Interviewer: The target is a DRBM domain-containing protein from the fungus Suillus, and the sequence may be just one domain of it. Domains of this family are best known for binding double-stranded RNA. The binder is a 75-residue minibinder.
Target sequence: MSRYTIALNNHYQSRRRLHAVTWAEVQSGPPHALSWTMTCKVEGEVISTATANQKGVAKEEAARIACERLGIN
Starting binder: SPIFFVARVQSKDDLPVLEELVKPISPRLARFVRRLRNASDEEMKEIVKDAGPGIKAYFDENGSLVIELLPDFKD

Modelled complex:
């Protein structure tokens, strides 16, 4: 569940760029149908956003897209 | 039906993204986010205290900005 989030964080940690990755999170919707939108920003640039019914799922999908765009394996 | 909304952002630089996300939800909320985006760090502290009816804003224990809609929120 956190493979891409870990890969993203490790990439910047190993390059001594702590805090390069930041997140915005939004939970919204009717009370019985809440969703989460997670936005990943790296070094001042929005890299990805993703929406899902669970926070962890939305965050991991945004991290997956970020890794793909940044060439992080 | 009331709409639940909670946003948590770690950096002032995330506010432009948040403003775009909230525009289709509420123009009043988007204007509040824009006020925060255009404010200095010191001004932000005062703006969060004066969020207006139905909006609650504060900084959590990690320093993240939290914005919530209260049940009585009306656009």
């Amino acid at each position: 569940m956190s493979r891409y989030t870990i890969a993203l964080n490790n990439h910047y940690q190993s390059r001594r760029r702590l805090h390069a990755v930041t997140w915005a999170e939004v939970q919204s919707g009717p009370p019985h149908a809440l969703s989460w939108t997670m936005t990943c920003k790296v070094e001042g640039e929005v890299i990805s956003t993703a929406t899902a019914n669970q926070k962890g799922v939305a965050k991991e999908e945004a991290a997956r897209i970020a890794c793909e765009r940044l060439g992080i394996n | 039906s009331p709409i639940f909304f909670v946003a948590r952002v770690q950096s002032k630089d995330d506010l432009p993204v948040l403003e775009e996300l909230v525009k289709p939800i509420s123009p009043r909320l988007a204007r509040f986010v824009r006020r925060l985006r255009n404010a200095s760090d010191e001004e932000m502290k005062e703006i969060v205290k004066d969020a207006g009816p139905g909006i609650k804003a504060y900084f959590d224990e990690n320093g993240s900005l939290v914005i919530e809609l209260l049940p009585d929120f009306k656009d």
Where does the binder sit?

Designer: Mostly along the target strand running from V21 to S28. The binder's first strand, F5 to V9, lies beside it, and backbone hydrogen bonds link the two chains. The binder's first helix sits over T39 and K41 on a neighbouring target strand, and the loop before the binder's strand reaches target residues G29 and L34. The structures and the binding effects discussed here all come from computer models, not from laboratory measurements.

Interviewer: The first step is F5P, in the binder's first strand. What happens?

Designer: F5P is predicted to impair binding, so the starting design remains the running best. F5 rests against the target's V26. With proline the model gives no reliable placement, so the new contacts can't be read. Proline generally suits strands poorly, which may be the reason.

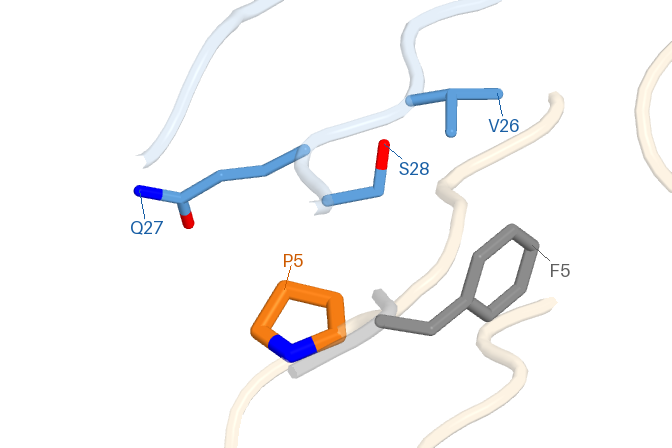
Binder mutation F5P laid onto the earlier design's pose, near target residues V26, Q27 and S28, with the old side chain gray, the new one orange and the target blue. Each close-up shows one of several predicted models, with close polar atoms joined by dashes; the discussion ignores those that don't recur across predictions.

Interviewer: Next is Q10E, in the loop just after that strand.

Designer: This one is predicted to improve binding, and E10 joins the running best. The Q10 side chain hydrogen-bonds to the backbone of the target's W23. E10 keeps that bond, and the model adds a backbone-to-backbone bond and packing against W23. The negative charge may strengthen the side chain's hydrogen bond.

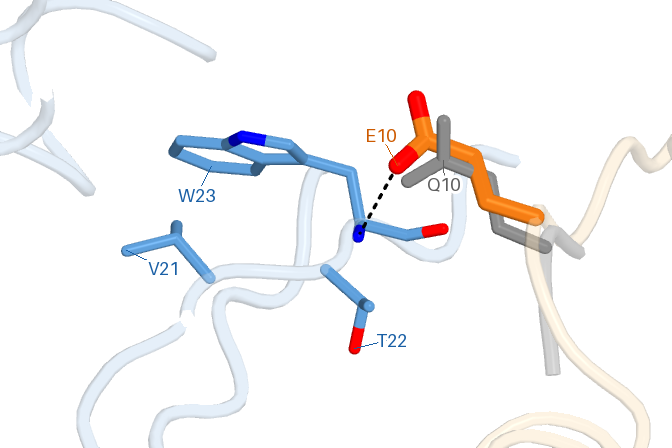
Binder mutation Q10E beside target residues V21, T22 and W23.

Interviewer: The next step returns to position 5 with F5M.

Designer: Predicted binding is essentially unchanged, and F5 stays. M5 still covers V26 and also touches the target's S28, while the binder's D14 picks up a salt bridge with K41. Methionine is also large and nonpolar, so it probably does much the same job as phenylalanine.

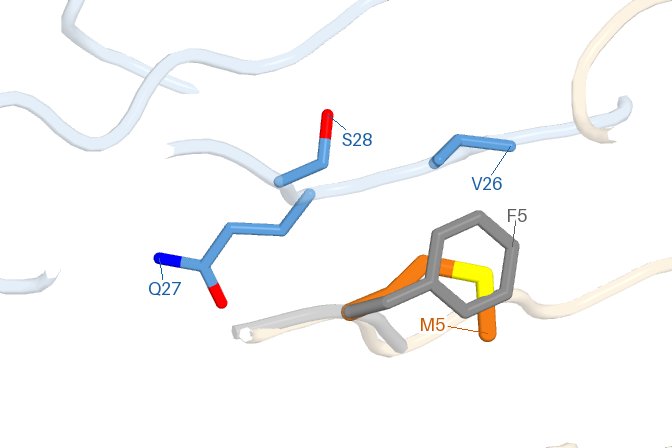
Binder mutation F5M near target residues V26, Q27 and S28.

Interviewer: Then D14F, in the first helix. That trades a charge for an aromatic ring.

Designer: The variant is predicted to bind much more tightly, and F14 is carried forward. D14 makes a hydrogen bond to the target's T22. F14 gives that up and packs across T22, W23, A24, T39 and K41, bridging both target strands. The likely gain is the broad nonpolar surface that the ring buries. Around it, D13 now forms a salt bridge with K41, though its backbone bond there is lost.

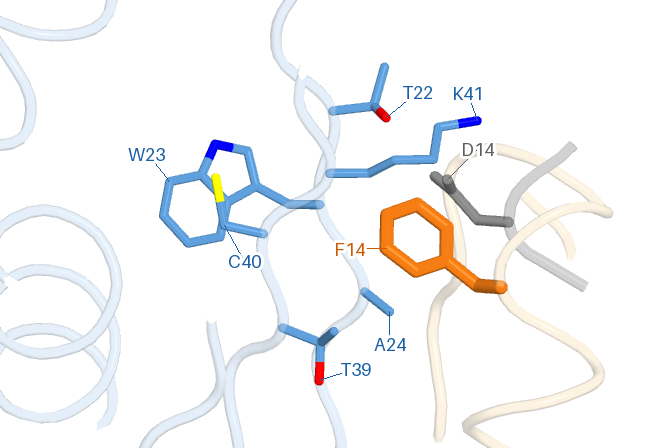
Binder mutation D14F among target residues T22, W23, A24, T39, C40 and K41.

Interviewer: What does V6T do, back in the strand?

Designer: It makes no real difference to predicted binding, and V6 stays. Position 6 meets the target through a backbone-to-backbone hydrogen bond with Q27, and T6 keeps it. Since the listed contact doesn't involve the side chain, a small change there plausibly matters little.

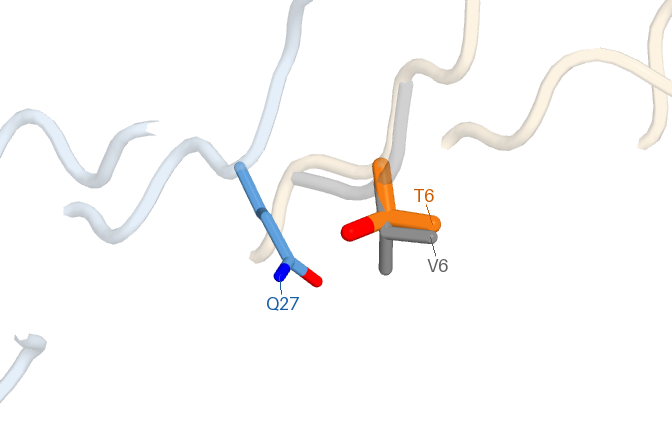
Binder mutation V6T beside target residue Q27.

Interviewer: And L21M, further along the helix?

Designer: Again, predicted binding holds steady, so L21 is kept. L21 touches the target's V26 and T37; M21 keeps V26 and loses T37. One nonpolar side chain replaces another, which may be why the loss doesn't show.

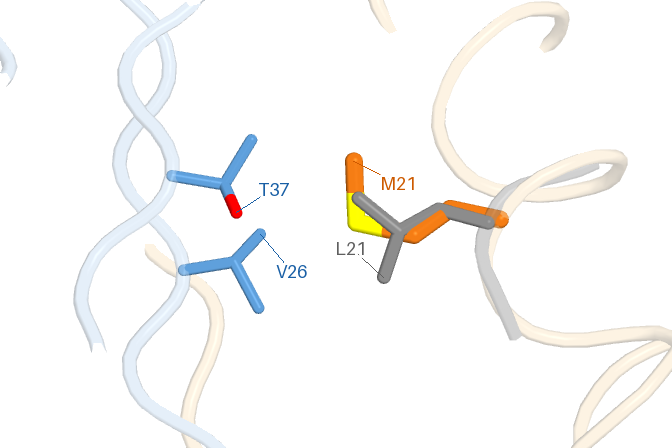
Binder mutation L21M near target residues V26 and T37.

Interviewer: The next step pairs two helix mutations, D13N and V17M.

Designer: Together they leave predicted binding about where it was, and neither is kept. D13 has a salt bridge with the target's K41. N13 has no charge to offer, but its backbone hydrogen-bonds to K41 instead. V17 leans on V46, whereas M17 leans on T39. Gains and losses may cancel, but the pair can't be separated.

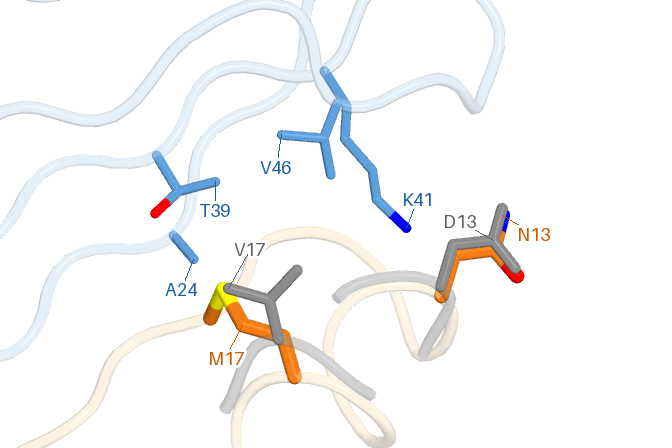
Binder mutations D13N and V17M near target residues A24, T39, K41 and V46.

Interviewer: Now I3L in the first loop, together with F14Y in the helix.

Designer: The pair is a much poorer predicted binder, and the running best stands. The contacts don't explain it. L3 packs on the target's G29, which I3 only grazes. Y14 keeps every contact of F14 and adds hydrogen bonds to T22 and to the backbones of T22, W23 and K41. The added hydroxyl may carry a cost that the contacts don't show, but I3L could also be at fault.

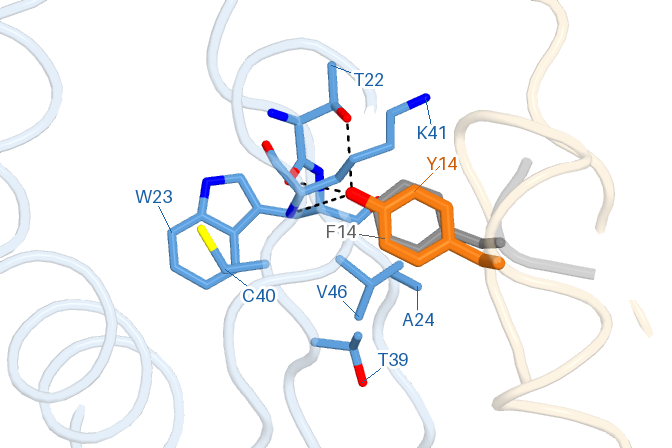
Binder mutation F14Y, from the step that also carries I3L, among target residues T22, W23, A24, T39, C40, K41 and V46.

Interviewer: E10N comes next. It is shorter than glutamate and uncharged.

Designer: E10N is predicted to bind more weakly, and E10 remains. Both of E10's hydrogen bonds to W23 disappear, and N10 only skims T22 and W23. The shorter side chain probably can't reach as well.

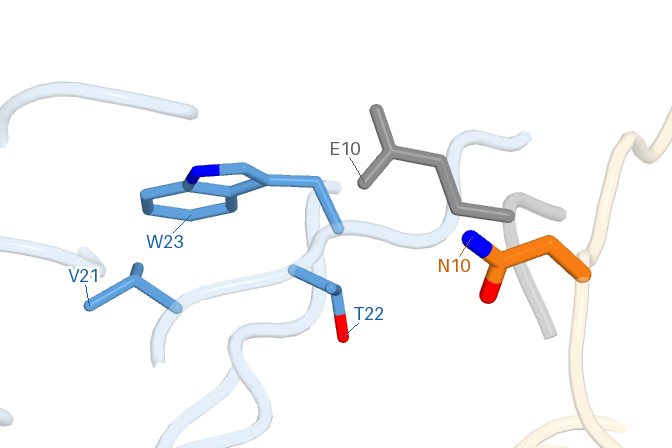
Binder mutation E10N beside target residues V21, T22 and W23.

Interviewer: How about F14Q, a polar side chain at position 14?

Designer: Predicted binding is reduced, so F14 stays. Q14 still packs on the target's W23, A24 and K41, and it gains a hydrogen bond to the backbone of T39. It loses its packing on T22 and T39. One hydrogen bond apparently doesn't repay the lost nonpolar surface.

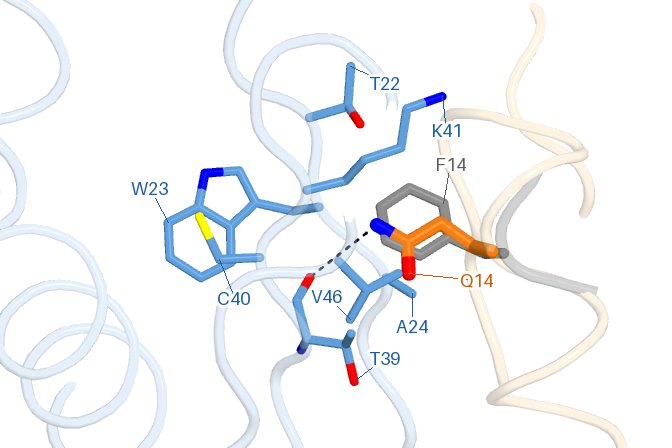
Binder mutation F14Q among target residues T22, W23, A24, T39, C40, K41 and V46.

Interviewer: R8M removes a positive charge opposite the target's E25. Does that matter?

Designer: Not noticeably: predicted binding is unchanged, and R8 is retained. M8 keeps both the backbone-to-backbone hydrogen bond with E25 and the packing against it. The starting model shows a salt bridge here, but the running best at this step does not, so there may be little charge pairing to lose.

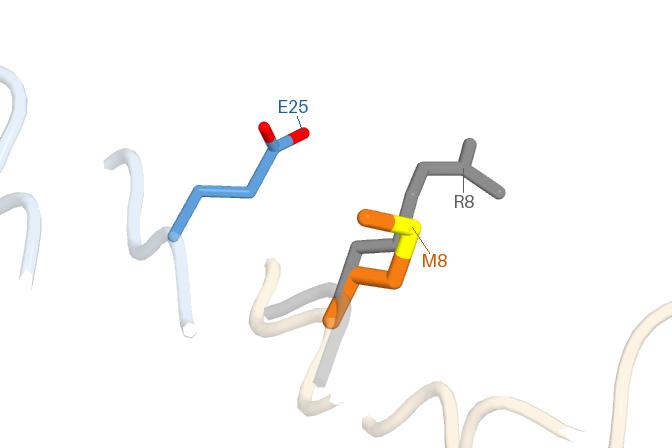
Binder mutation R8M beside target residue E25.

Interviewer: Then F4Y, in the loop before the strand.

Designer: The model sees no meaningful change in binding, and F4 stays. Y4 keeps the backbone-to-backbone hydrogen bond with the target's G29 and the packing on L34, but loses Q27. The aromatic ring is still there, which may be what counts.

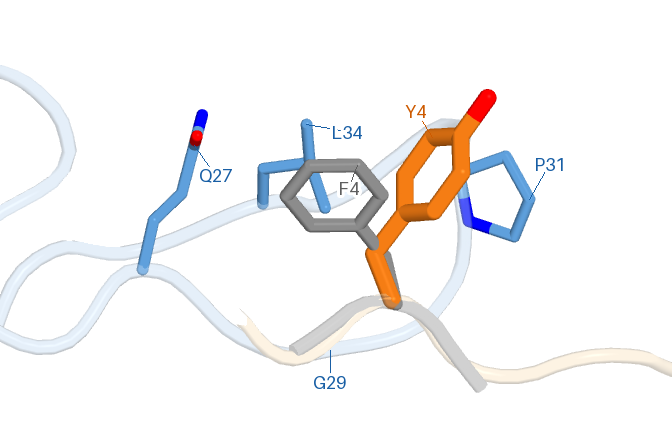
Binder mutation F4Y near target residues Q27, G29, P31 and L34.

Interviewer: The next step enlarges two neighbours at once, V9W and E10Y.

Designer: Predicted binding drops sharply, and both are rejected. V9 packs on the target's A24, and E10 holds W23. With both mutations the model can't place either residue reliably. Two bulky rings may simply crowd this spot, but the step doesn't show which one does the harm.

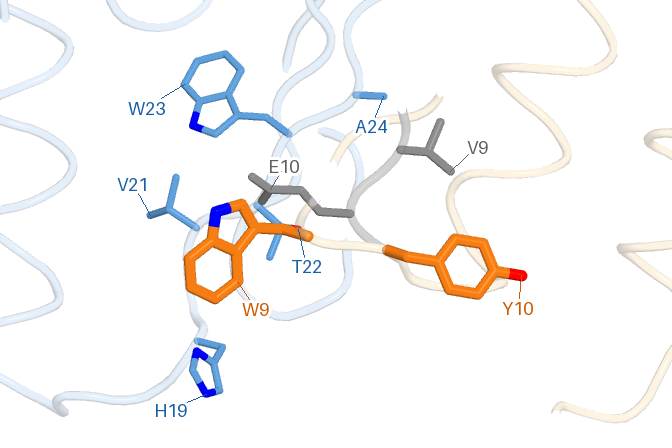
Binder mutations V9W and E10Y laid onto the earlier design's pose, near target residues H19, V21, T22, W23 and A24.

Interviewer: And V6M with F14A?

Designer: This pair is predicted to impair binding severely, and the running best is unchanged. M6 keeps the backbone bond with Q27. A14 only grazes the target's A24 and V46, so nearly all the packing of F14 is gone. Losing that large ring is the likelier cause, although the two mutations aren't tested apart.

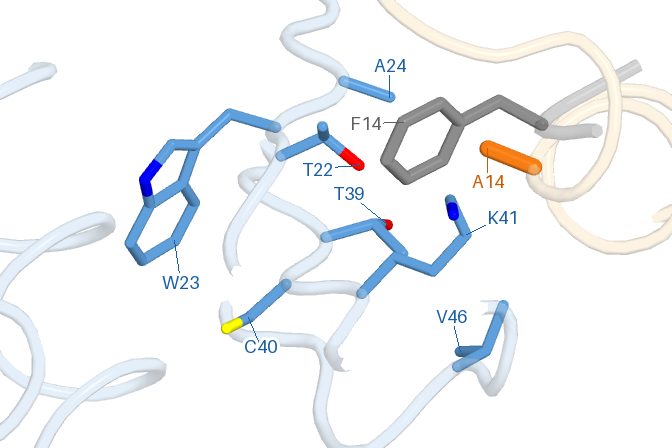
Binder mutation F14A, from the step that also carries V6M, among target residues T22, W23, A24, T39, C40, K41 and V46.

Interviewer: I3T and V17Y go in together next.

Designer: Predicted binding is roughly level with the running best, so neither is adopted. T3 still only brushes G29. Y17 swaps V17's contact with V46 for packing and a hydrogen bond on T39. Meanwhile E10 loses T22 and L21 loses T37, which may offset the gain.

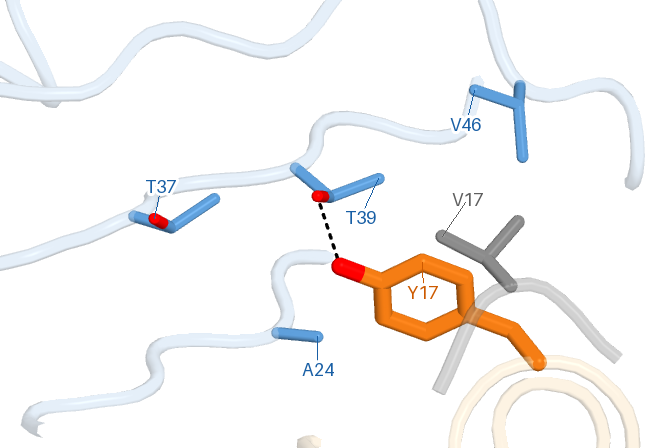
Binder mutation V17Y, from the step that also carries I3T, near target residues A24, T37, T39 and V46.

Interviewer: What about I3F in the loop with P16D in the helix?

Designer: The pair is predicted to improve binding, and both become part of the running best. F3 packs on the target's S28 and G29, where I3 only grazes G29 and P30. P16 has no steady contact, and D16 comes just within reach of K41. The larger aromatic surface at position 3 may help, as may a negative charge near a lysine, but the step doesn't separate them.

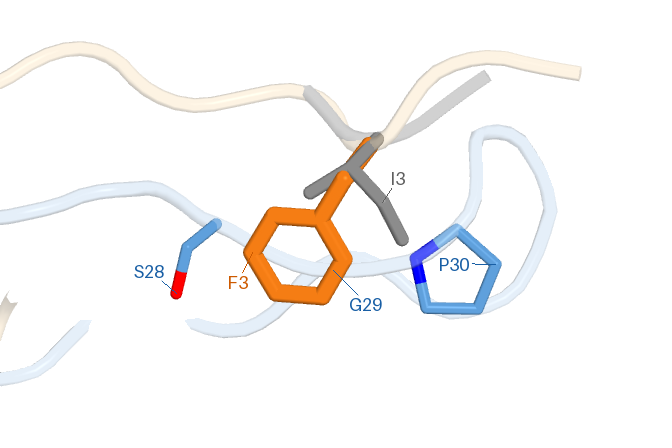
Binder mutation I3F, from the step that also carries P16D, near target residues S28, G29 and P30.

Interviewer: Which design stands at the end?

Designer: The one carrying I3F, Q10E, D14F and P16D. It is predicted to bind much more tightly than the starting design, though whether it really binds is unknown.
Final binder: SPFFFVARVESKDFLDVLEELVKPISPRLARFVRRLRNASDEEMKEIVKDAGPGIKAYFDENGSLVIELLPDFKD

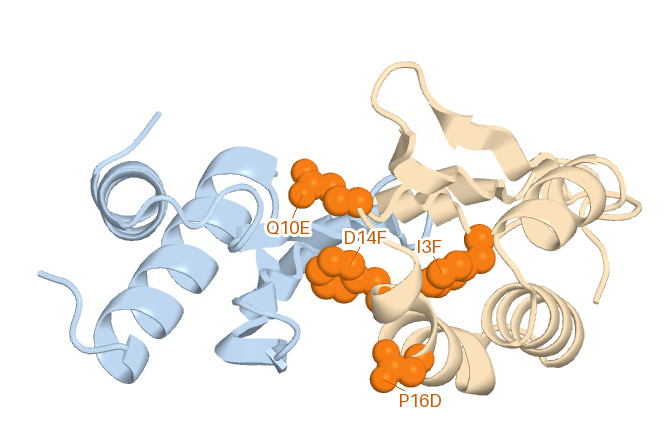
The whole final complex, with the target pale blue, the binder pale orange and the side chains that differ from the start as orange spheres.

Interviewer: So what does this target want from a binder?

Designer: The predictions favor a large, nonpolar aromatic at position 14, spanning T22 to A24 and reaching T39 and K41. Aspartate and glutamine do worse there; alanine and tyrosine also look poor, but each is tested only alongside another mutation. Position 10 favors glutamate, which holds W23, over glutamine or the shorter asparagine.

Along the strand, the backbone pairing with W23, E25 and Q27 seems worth protecting. Position 5 accepts a large nonpolar side chain against V26, but not proline. Positions 6 and 8 tolerate the single swaps tried, and position 4 accepts either phenylalanine or tyrosine. Phenylalanine at position 3 and aspartate at position 16 look useful as a pair, with the credit unassigned. Be wary of putting bulky aromatics at 9 and 10 together, and of counting hydrogen bonds alone: Y14 makes more of them than F14, yet its step is predicted to bind far more weakly.